The target is a polyketide cyclase.

Target sequence: MMVQRAKTLSISIGCPPAQVCEFVNNPANLPQWAKGLCKSARPAGDHWLLDTPSGELFLRFVPPNPFGVLDHFVGAPGGEVYVPMRVIANGEGSELLFTLFQSPTLPDAAFAADEKLVAQDLLSLKALLEAAR

Starting nanobody, numbered sequentially rather than by an antibody scheme: QVQLQESGGGLVQAGGSLRVSCAASGRISSRYTMAWFRQAPGKEREFLAAMDGDGITNYGDSVRGRFTISRDYAKNSVDLQLDGLRPEDTAVYYCAAWKNIGYSSLALLLAYWGQGTQVTVSS

Predicted starting complex, target first:
Amino acid sequence: MMVQRAKTLSISIGCPPAQVCEFVNNPANLPQWAKGLCKSARPAGDHWLLDTPSGELFLRFVPPNPFGVLDHFVGAPGGEVYVPMRVIANGEGSELLFTLFQSPTLPDAAFAADEKLVAQDLLSLKALLEAAR
Amino acid sequence: QVQLQESGGGLVQAGGSLRVSCAASGRISSRYTMAWFRQAPGKEREFLAAMDGDGITNYGDSVRGRFTISRDYAKNSVDLQLDGLRPEDTAVYYCAAWKNIGYSSLALLLAYWGQGTQVTVSS
């Protein structure tokens, strides 16, 4: 049994949790904020297809829920990666949590690069949501 | 597309040296990380060394100081110099290439892999 190295990033967003969840739960919005991940996203039955610089990935969220759970899975035919995200109340706004896991075969430098890119994506998401208020 | 082919494996005595090479088809973009892994029978694939698009290198702890990754631009290849070899270094050595996507360990989902080259270190 193995526990992967993990890092949880957080960011405060000046929007209520329901508003954050509504935006993030719609994968069509991913190209607006997760710019390193994909150029476009389109529905494909019970999942979505992401056009990425390295090829096509599929994406599926857990069912919409009232608990701020934004977990999703991103994959290709050979496997998938679990991406947990949570929104919790922070006063009248939100705290958004994003956890990265390091695959056993992923080098430390690549994991650090992923962390940096996710931090940038979270800042973009914050800016988009706060501008739309 | 990127196609990768390893070469240079073989049988070597403990304490010896060997150089493995990874030739890439077409031009290797500056956005690609080139890396070496190995897998011994019954073990998980182990990271050895990587060189990112900026030329920055990173090494696995078990091989730090003994293995050296380098790029040969004339041959369009990425080489791994294996020094101070031990019987536990016996494995199939794999070349890999990927672009960093971010988000999480997604880059490896779309990585290109070579077929591998056998390195056998006798005691």

All structures here are computed, and the effects on binding are estimates from them that have not been tested in the lab.

What is the expected binding outcome of Leu109→Asn in the binder's CDR3 loop?

Prediction: Probably diminished binding. Leucine lies against the target's Gly75, Gly79 and Val81, whereas asparagine only grazes them. A polar amide seems a poor match for this largely nonpolar patch, and Leu109 stays.

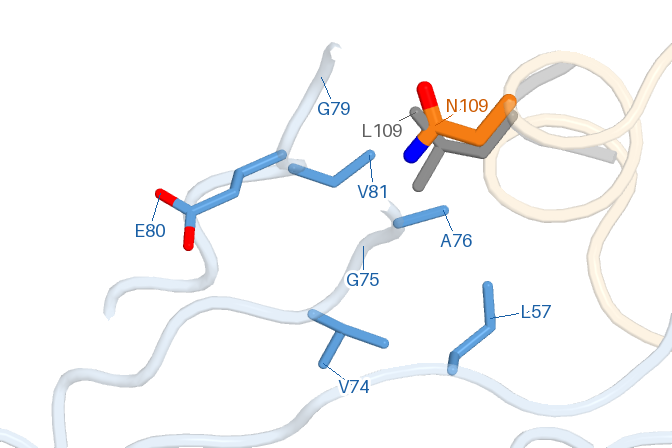
Leu109→Asn near the target's Gly75, Gly79 and Val81, with the old side chain gray, the new one orange and target residues blue. Only one of the repeated predictions is pictured each time, with dashes for its possible hydrogen bonds; the discussion ignores those that don't recur across predictions.

If Ser105→Ile were made in CDR3, would it beat the starting design at binding?

Prediction: Most likely, yes. Serine hydrogen-bonds to the backbone of the target's Phe101 and Ser103. With isoleucine the binder shifts, nestling the new side chain against the target's Val81 and Leu106 while its backbone bonds to Asp114. Burying nonpolar surface plausibly outweighs the lost bonds, and the mutation is kept.

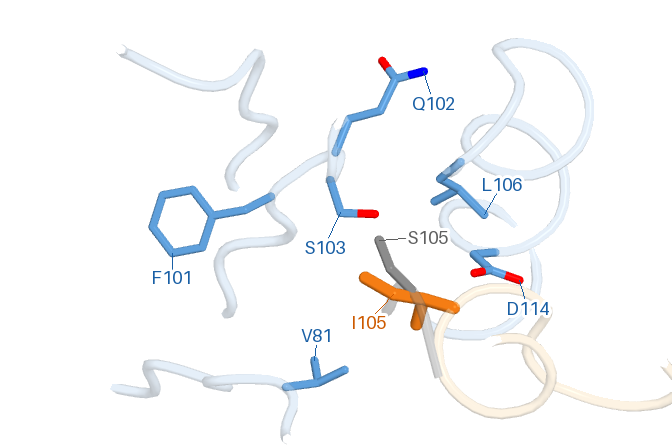
Ser105→Ile among the target's Val81, Phe101, Ser103, Leu106 and Asp114.

Should Asn58→Asp in CDR2, together with Ile105→Gly, be considered a gain-of-binding variant?

Prediction: No, it loses binding. Asparagine hardly reaches the target's Ala109, while aspartate hydrogen-bonds to the backbone there and at Asp108. Glycine, however, gives up isoleucine's hold on the target's Val81 and Leu106, and the binder shifts. That lost packing may be the cost, but the mutations are not separated. Neither is kept.

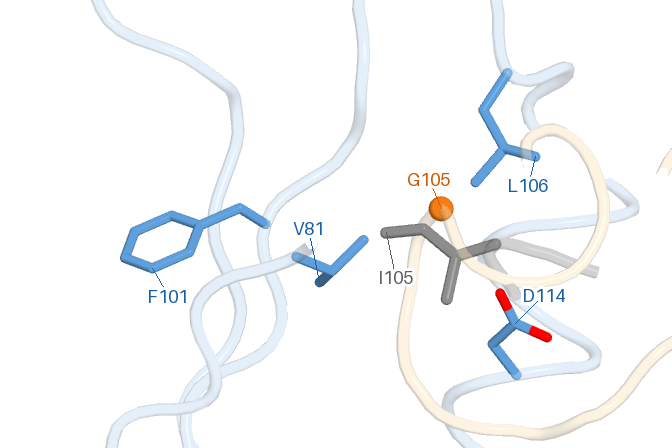
Ile105→Gly beside the target's Val81, Leu106 and Asp114.

What is the expected binding outcome of Asn58→Glu?

Prediction: Probably improved binding. The longer glutamate rests on the target's Pro107 and Ala109 and hydrogen-bonds to the backbone of Asp108 and Ala109. Backbone NH groups at the start of a helix are good partners for a carboxylate, which may offset repulsion from Asp108. This becomes the best design so far.

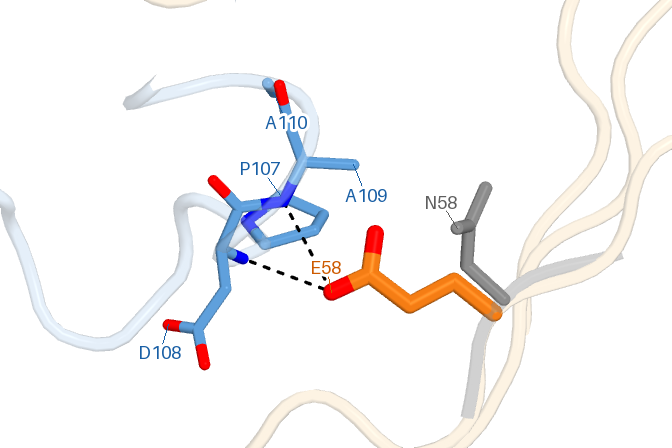
Asn58→Glu beside the target's Pro107, Asp108 and Ala109.

Would a variant with both Leu109→Asp and Leu110→Thr outbind the best design so far?

Prediction: Probably not; it would fall far short. Leu109 covers the target's Leu57, Val81 and nearby glycines, and Leu110 covers Ser54, Gly55 and Leu57. Neither replacement keeps a lasting contact, and the binder docks differently. The pair of shorter, polar side chains apparently removes a hydrophobic anchor, so both leucines stay.

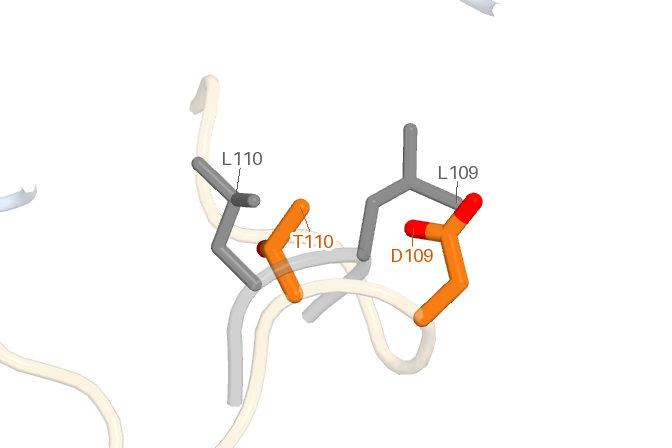
Leu109→Asp and Leu110→Thr, with the old binder laid onto the new pose and no target residue close enough to draw.

Does Ile101→Tyr in CDR3 count as a gain-of-binding mutation?

Prediction: No, it loses a great deal of binding. Isoleucine sits on the target's Pro53, whereas tyrosine hydrogen-bonds to Ser54. The binder shifts, and although its Asn100 gains bonds, its Tyr103 loses contacts with the target's Gly36, Asp114 and Leu117. The bulky ring may be unseating the loop, and it is dropped.

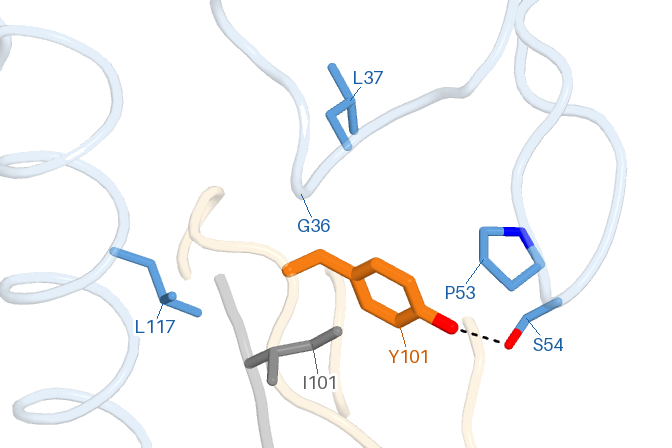
Ile101→Tyr near the target's Pro53 and Ser54, with the old binder laid onto the new pose.

What is the expected binding outcome of Leu106→Ala in the binder's CDR3?

Prediction: Probably unchanged binding. Leucine presses on the target's Leu57, Val74 and Val81, while alanine only brushes Leu37 and Leu57. The binder's Leu109 picks up Val74, but the contacts do not fully explain the tolerance. Leucine is retained.

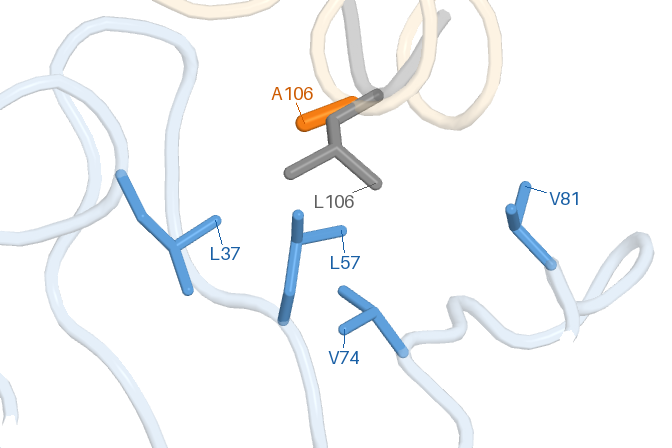
The binder's Leu106→Ala among the target's Leu37, Leu57, Val74 and Val81.

Assuming Tyr103→Gly were made in CDR3, would it bind better than the best design so far?

Prediction: Probably not; it would be far weaker. Tyrosine lies against the target's Gly36, Leu37, Asp114, Leu117 and Val118, and hydrogen-bonds to Asp121 and the backbone of Leu117 and Val118. Glycine keeps almost none of this. A large ring with a polar tip seems well suited here, and Tyr103 stays.

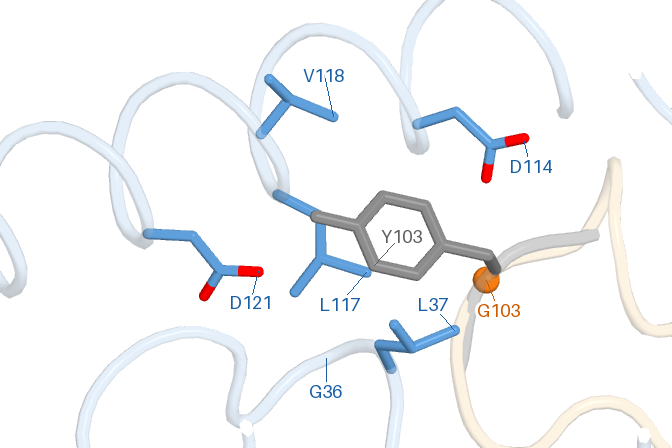
Tyr103→Gly beside the target's Gly36, Leu37, Asp114, Leu117, Val118 and Asp121.

Should Tyr103→Thr with Leu110→Tyr be considered a gain-of-binding variant?

Prediction: No, it loses binding heavily. Threonine still touches the target's Asp114 and Leu117 but makes none of tyrosine's hydrogen bonds. Tyr110 keeps leucine's contacts with the target's Ser54 and Leu57, reaches Ala76 and bonds to the backbone of Glu56. The glycine result points to losing Tyr103 as the likely cause, though Tyr110 is never tested alone. Both are discarded.

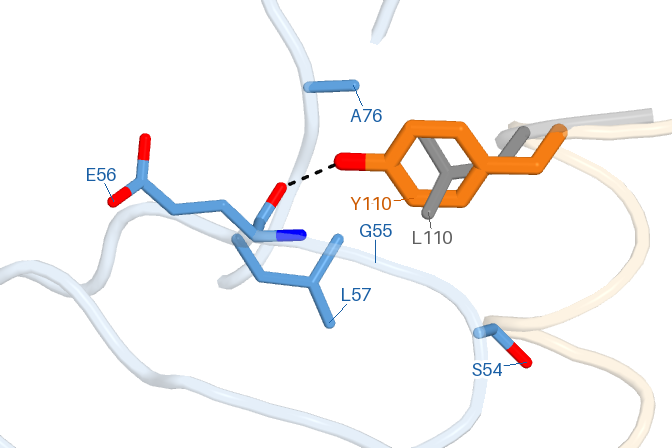
Leu110→Tyr near the target's Ser54, Glu56, Leu57 and Ala76.

What is the expected binding outcome of Ser104→Arg in CDR3?

Prediction: Probably improved binding. Both residues touch the target's Ala110 and bond to Asp114 through their backbone. No salt bridge appears, so the contacts leave the gain unexplained. Arg104 is carried forward.

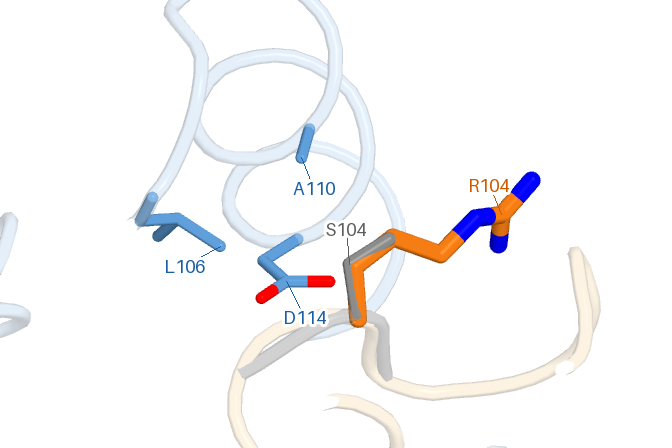
Ser104→Arg near the target's Leu106, Ala110 and Asp114.

With Arg104 in place, would the binder's Leu106→Ala beat the best design so far?

Prediction: Probably not; it would fall well short. Alanine keeps the target's Leu57 but lets go of Val74 and Val81, and the binder's Leu109 again picks up Val74. The contacts do not show why a previously neutral mutation is now costly, but its effect seems to depend on the surrounding loop. Leucine stays.

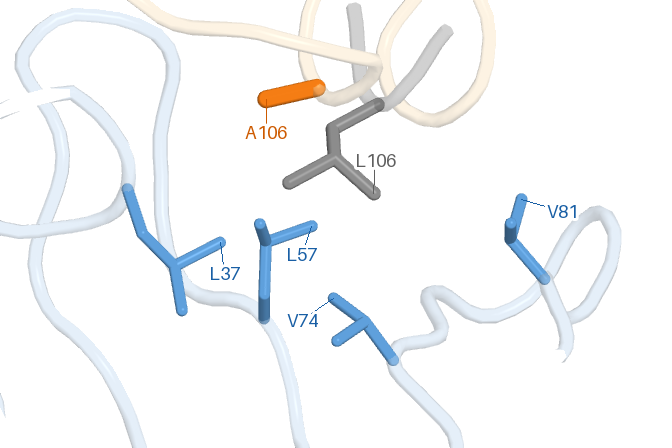
The binder's Leu106→Ala near the target's Leu57, Val74 and Val81.

Is Leu108→Gly in CDR3 a gain-of-binding mutation?

Prediction: No, it loses much of its binding. Leucine leans on the target's Leu106, while glycine holds no consistent contact. Glycine's flexibility may also loosen the loop, and new contacts elsewhere do not compensate. Leu108 remains.

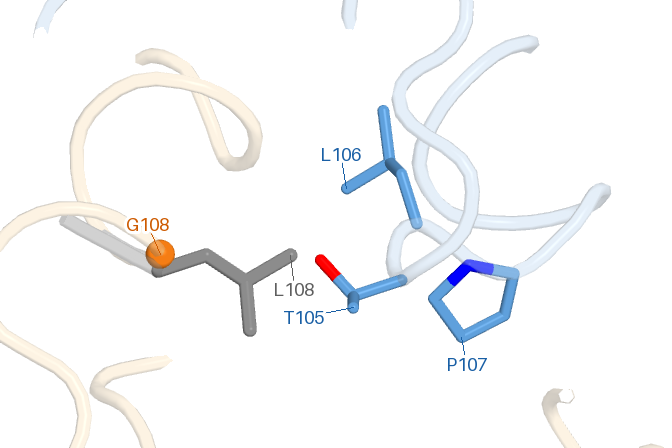
Leu108→Gly beside the target's Thr105, Leu106 and Pro107.

What is the expected binding outcome of Arg104→Val?

Prediction: Probably unchanged binding. Valine preserves the contact with the target's Ala110 and the backbone bond to Asp114, and also touches the target's Leu106. Positive charge therefore appears unnecessary here, though arginine stays in the design.

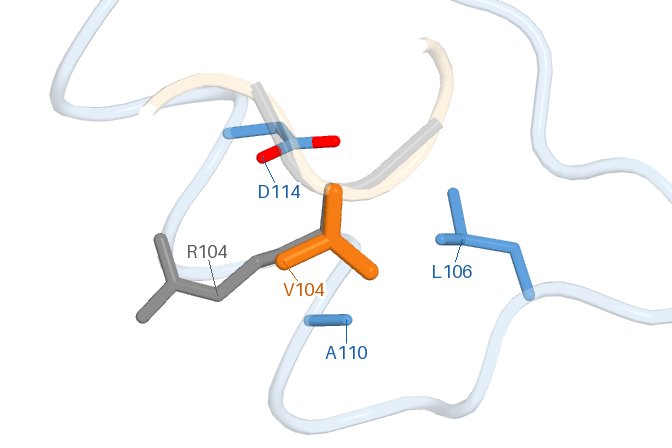
Arg104→Val near the target's Leu106, Ala110 and Asp114.

If Lys99→Leu and Ile101→Glu were combined in CDR3, would they outbind the best design so far?

Prediction: Most likely, yes. Lysine only skims the target's Pro53 and Ser54, whereas leucine settles onto Pro53. Glutamate touches that proline, as isoleucine did. More nonpolar contact with the ring could explain the gain, but neither mutation can be credited alone. Both are kept.

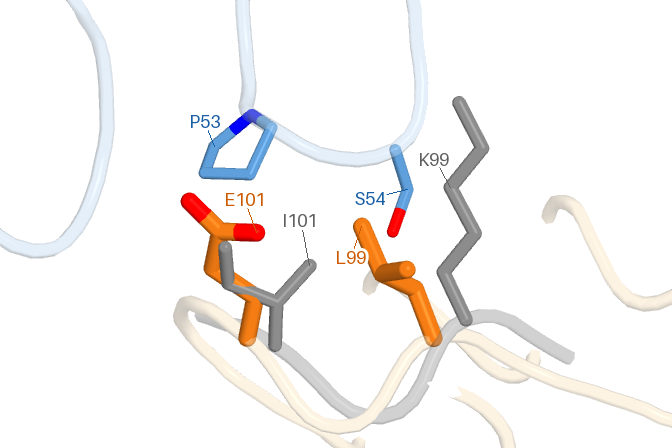
Lys99→Leu and Ile101→Glu beside the target's Pro53 and Ser54.

Should Glu101→Asn be considered a gain-of-binding variant?

Prediction: No, it loses binding. Asparagine falls away from the target's Pro53, and so does the binder's Leu99. The shorter side chain may offer the proline too little carbon surface, so Glu101 stays.

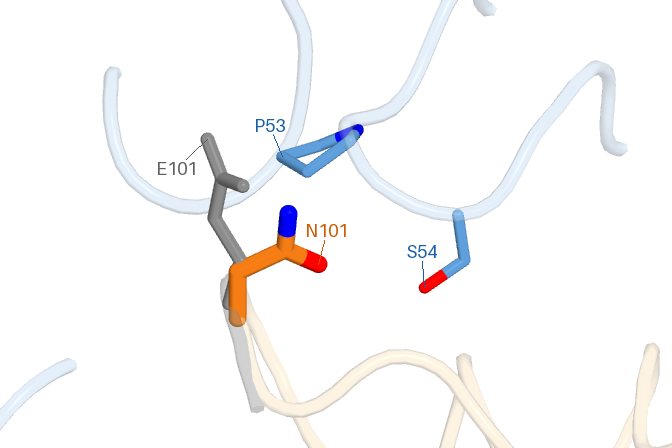
Glu101→Asn beside the target's Pro53 and Ser54.

What is the expected binding outcome of the binder's Leu106→Ile?

Prediction: Probably unchanged binding. Isoleucine keeps the target's Leu57 and Val74 and trades Val81 for Leu37 and Thr52. The patch seems to accept either hydrophobic shape, and leucine is retained.

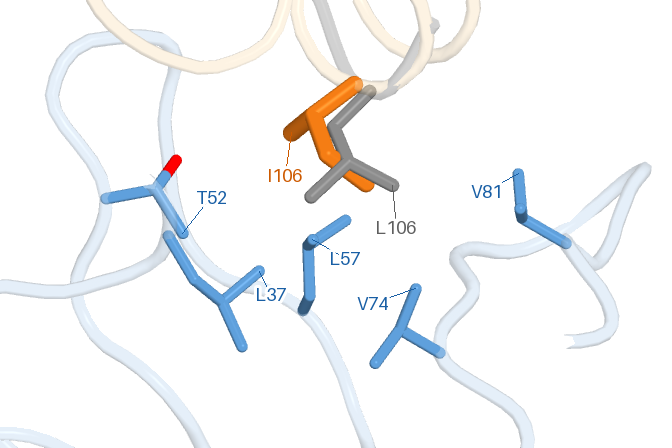
The binder's Leu106→Ile among the target's Leu37, Thr52, Leu57, Val74 and Val81.

The best design overall carries Asn58→Glu, Lys99→Leu, Ile101→Glu, Ser104→Arg and Ser105→Ile. It is predicted to bind far better than the starting nanobody, with a confidently modeled interface.

Final sequence: QVQLQESGGGLVQAGGSLRVSCAASGRISSRYTMAWFRQAPGKEREFLAAMDGDGITEYGDSVRGRFTISRDYAKNSVDLQLDGLRPEDTAVYYCAAWLNEGYRILALLLAYWGQGTQVTVSS

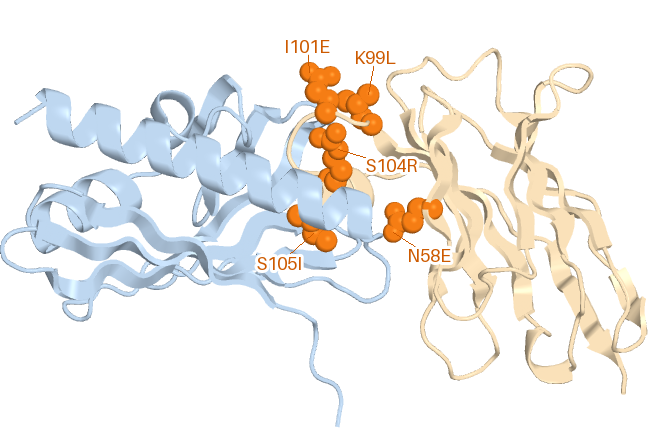
The final complex, with the target pale blue, the binder pale orange and the side chains that differ from the start as orange spheres.

For this target, the predictions favor a hydrophobic CDR3 face. The binder's Ile105, Leu106 (or isoleucine), Leu108, Leu109 and Leu110 cover the target's Leu57, Val74, Val81, Leu106 and nearby glycines, while the binder's Tyr103 adds both packing and hydrogen bonds around the target's Leu117, Val118 and Asp121.

They also favor glutamate at binder position 58, facing the backbone of the target's Asp108 and Ala109, and the binder's Leu99 and Glu101 together on the target's Pro53. Binder position 104 bonds through its backbone and takes arginine or valine about equally well.

The changes predicted to weaken binding are shrinking the binder's Tyr103, putting tyrosine or asparagine at position 101, and swapping the loop's hydrophobic side chains for small or polar ones. Even where such a swap looks harmless, as alanine at 106 first does, it can prove costly once a neighbor changes.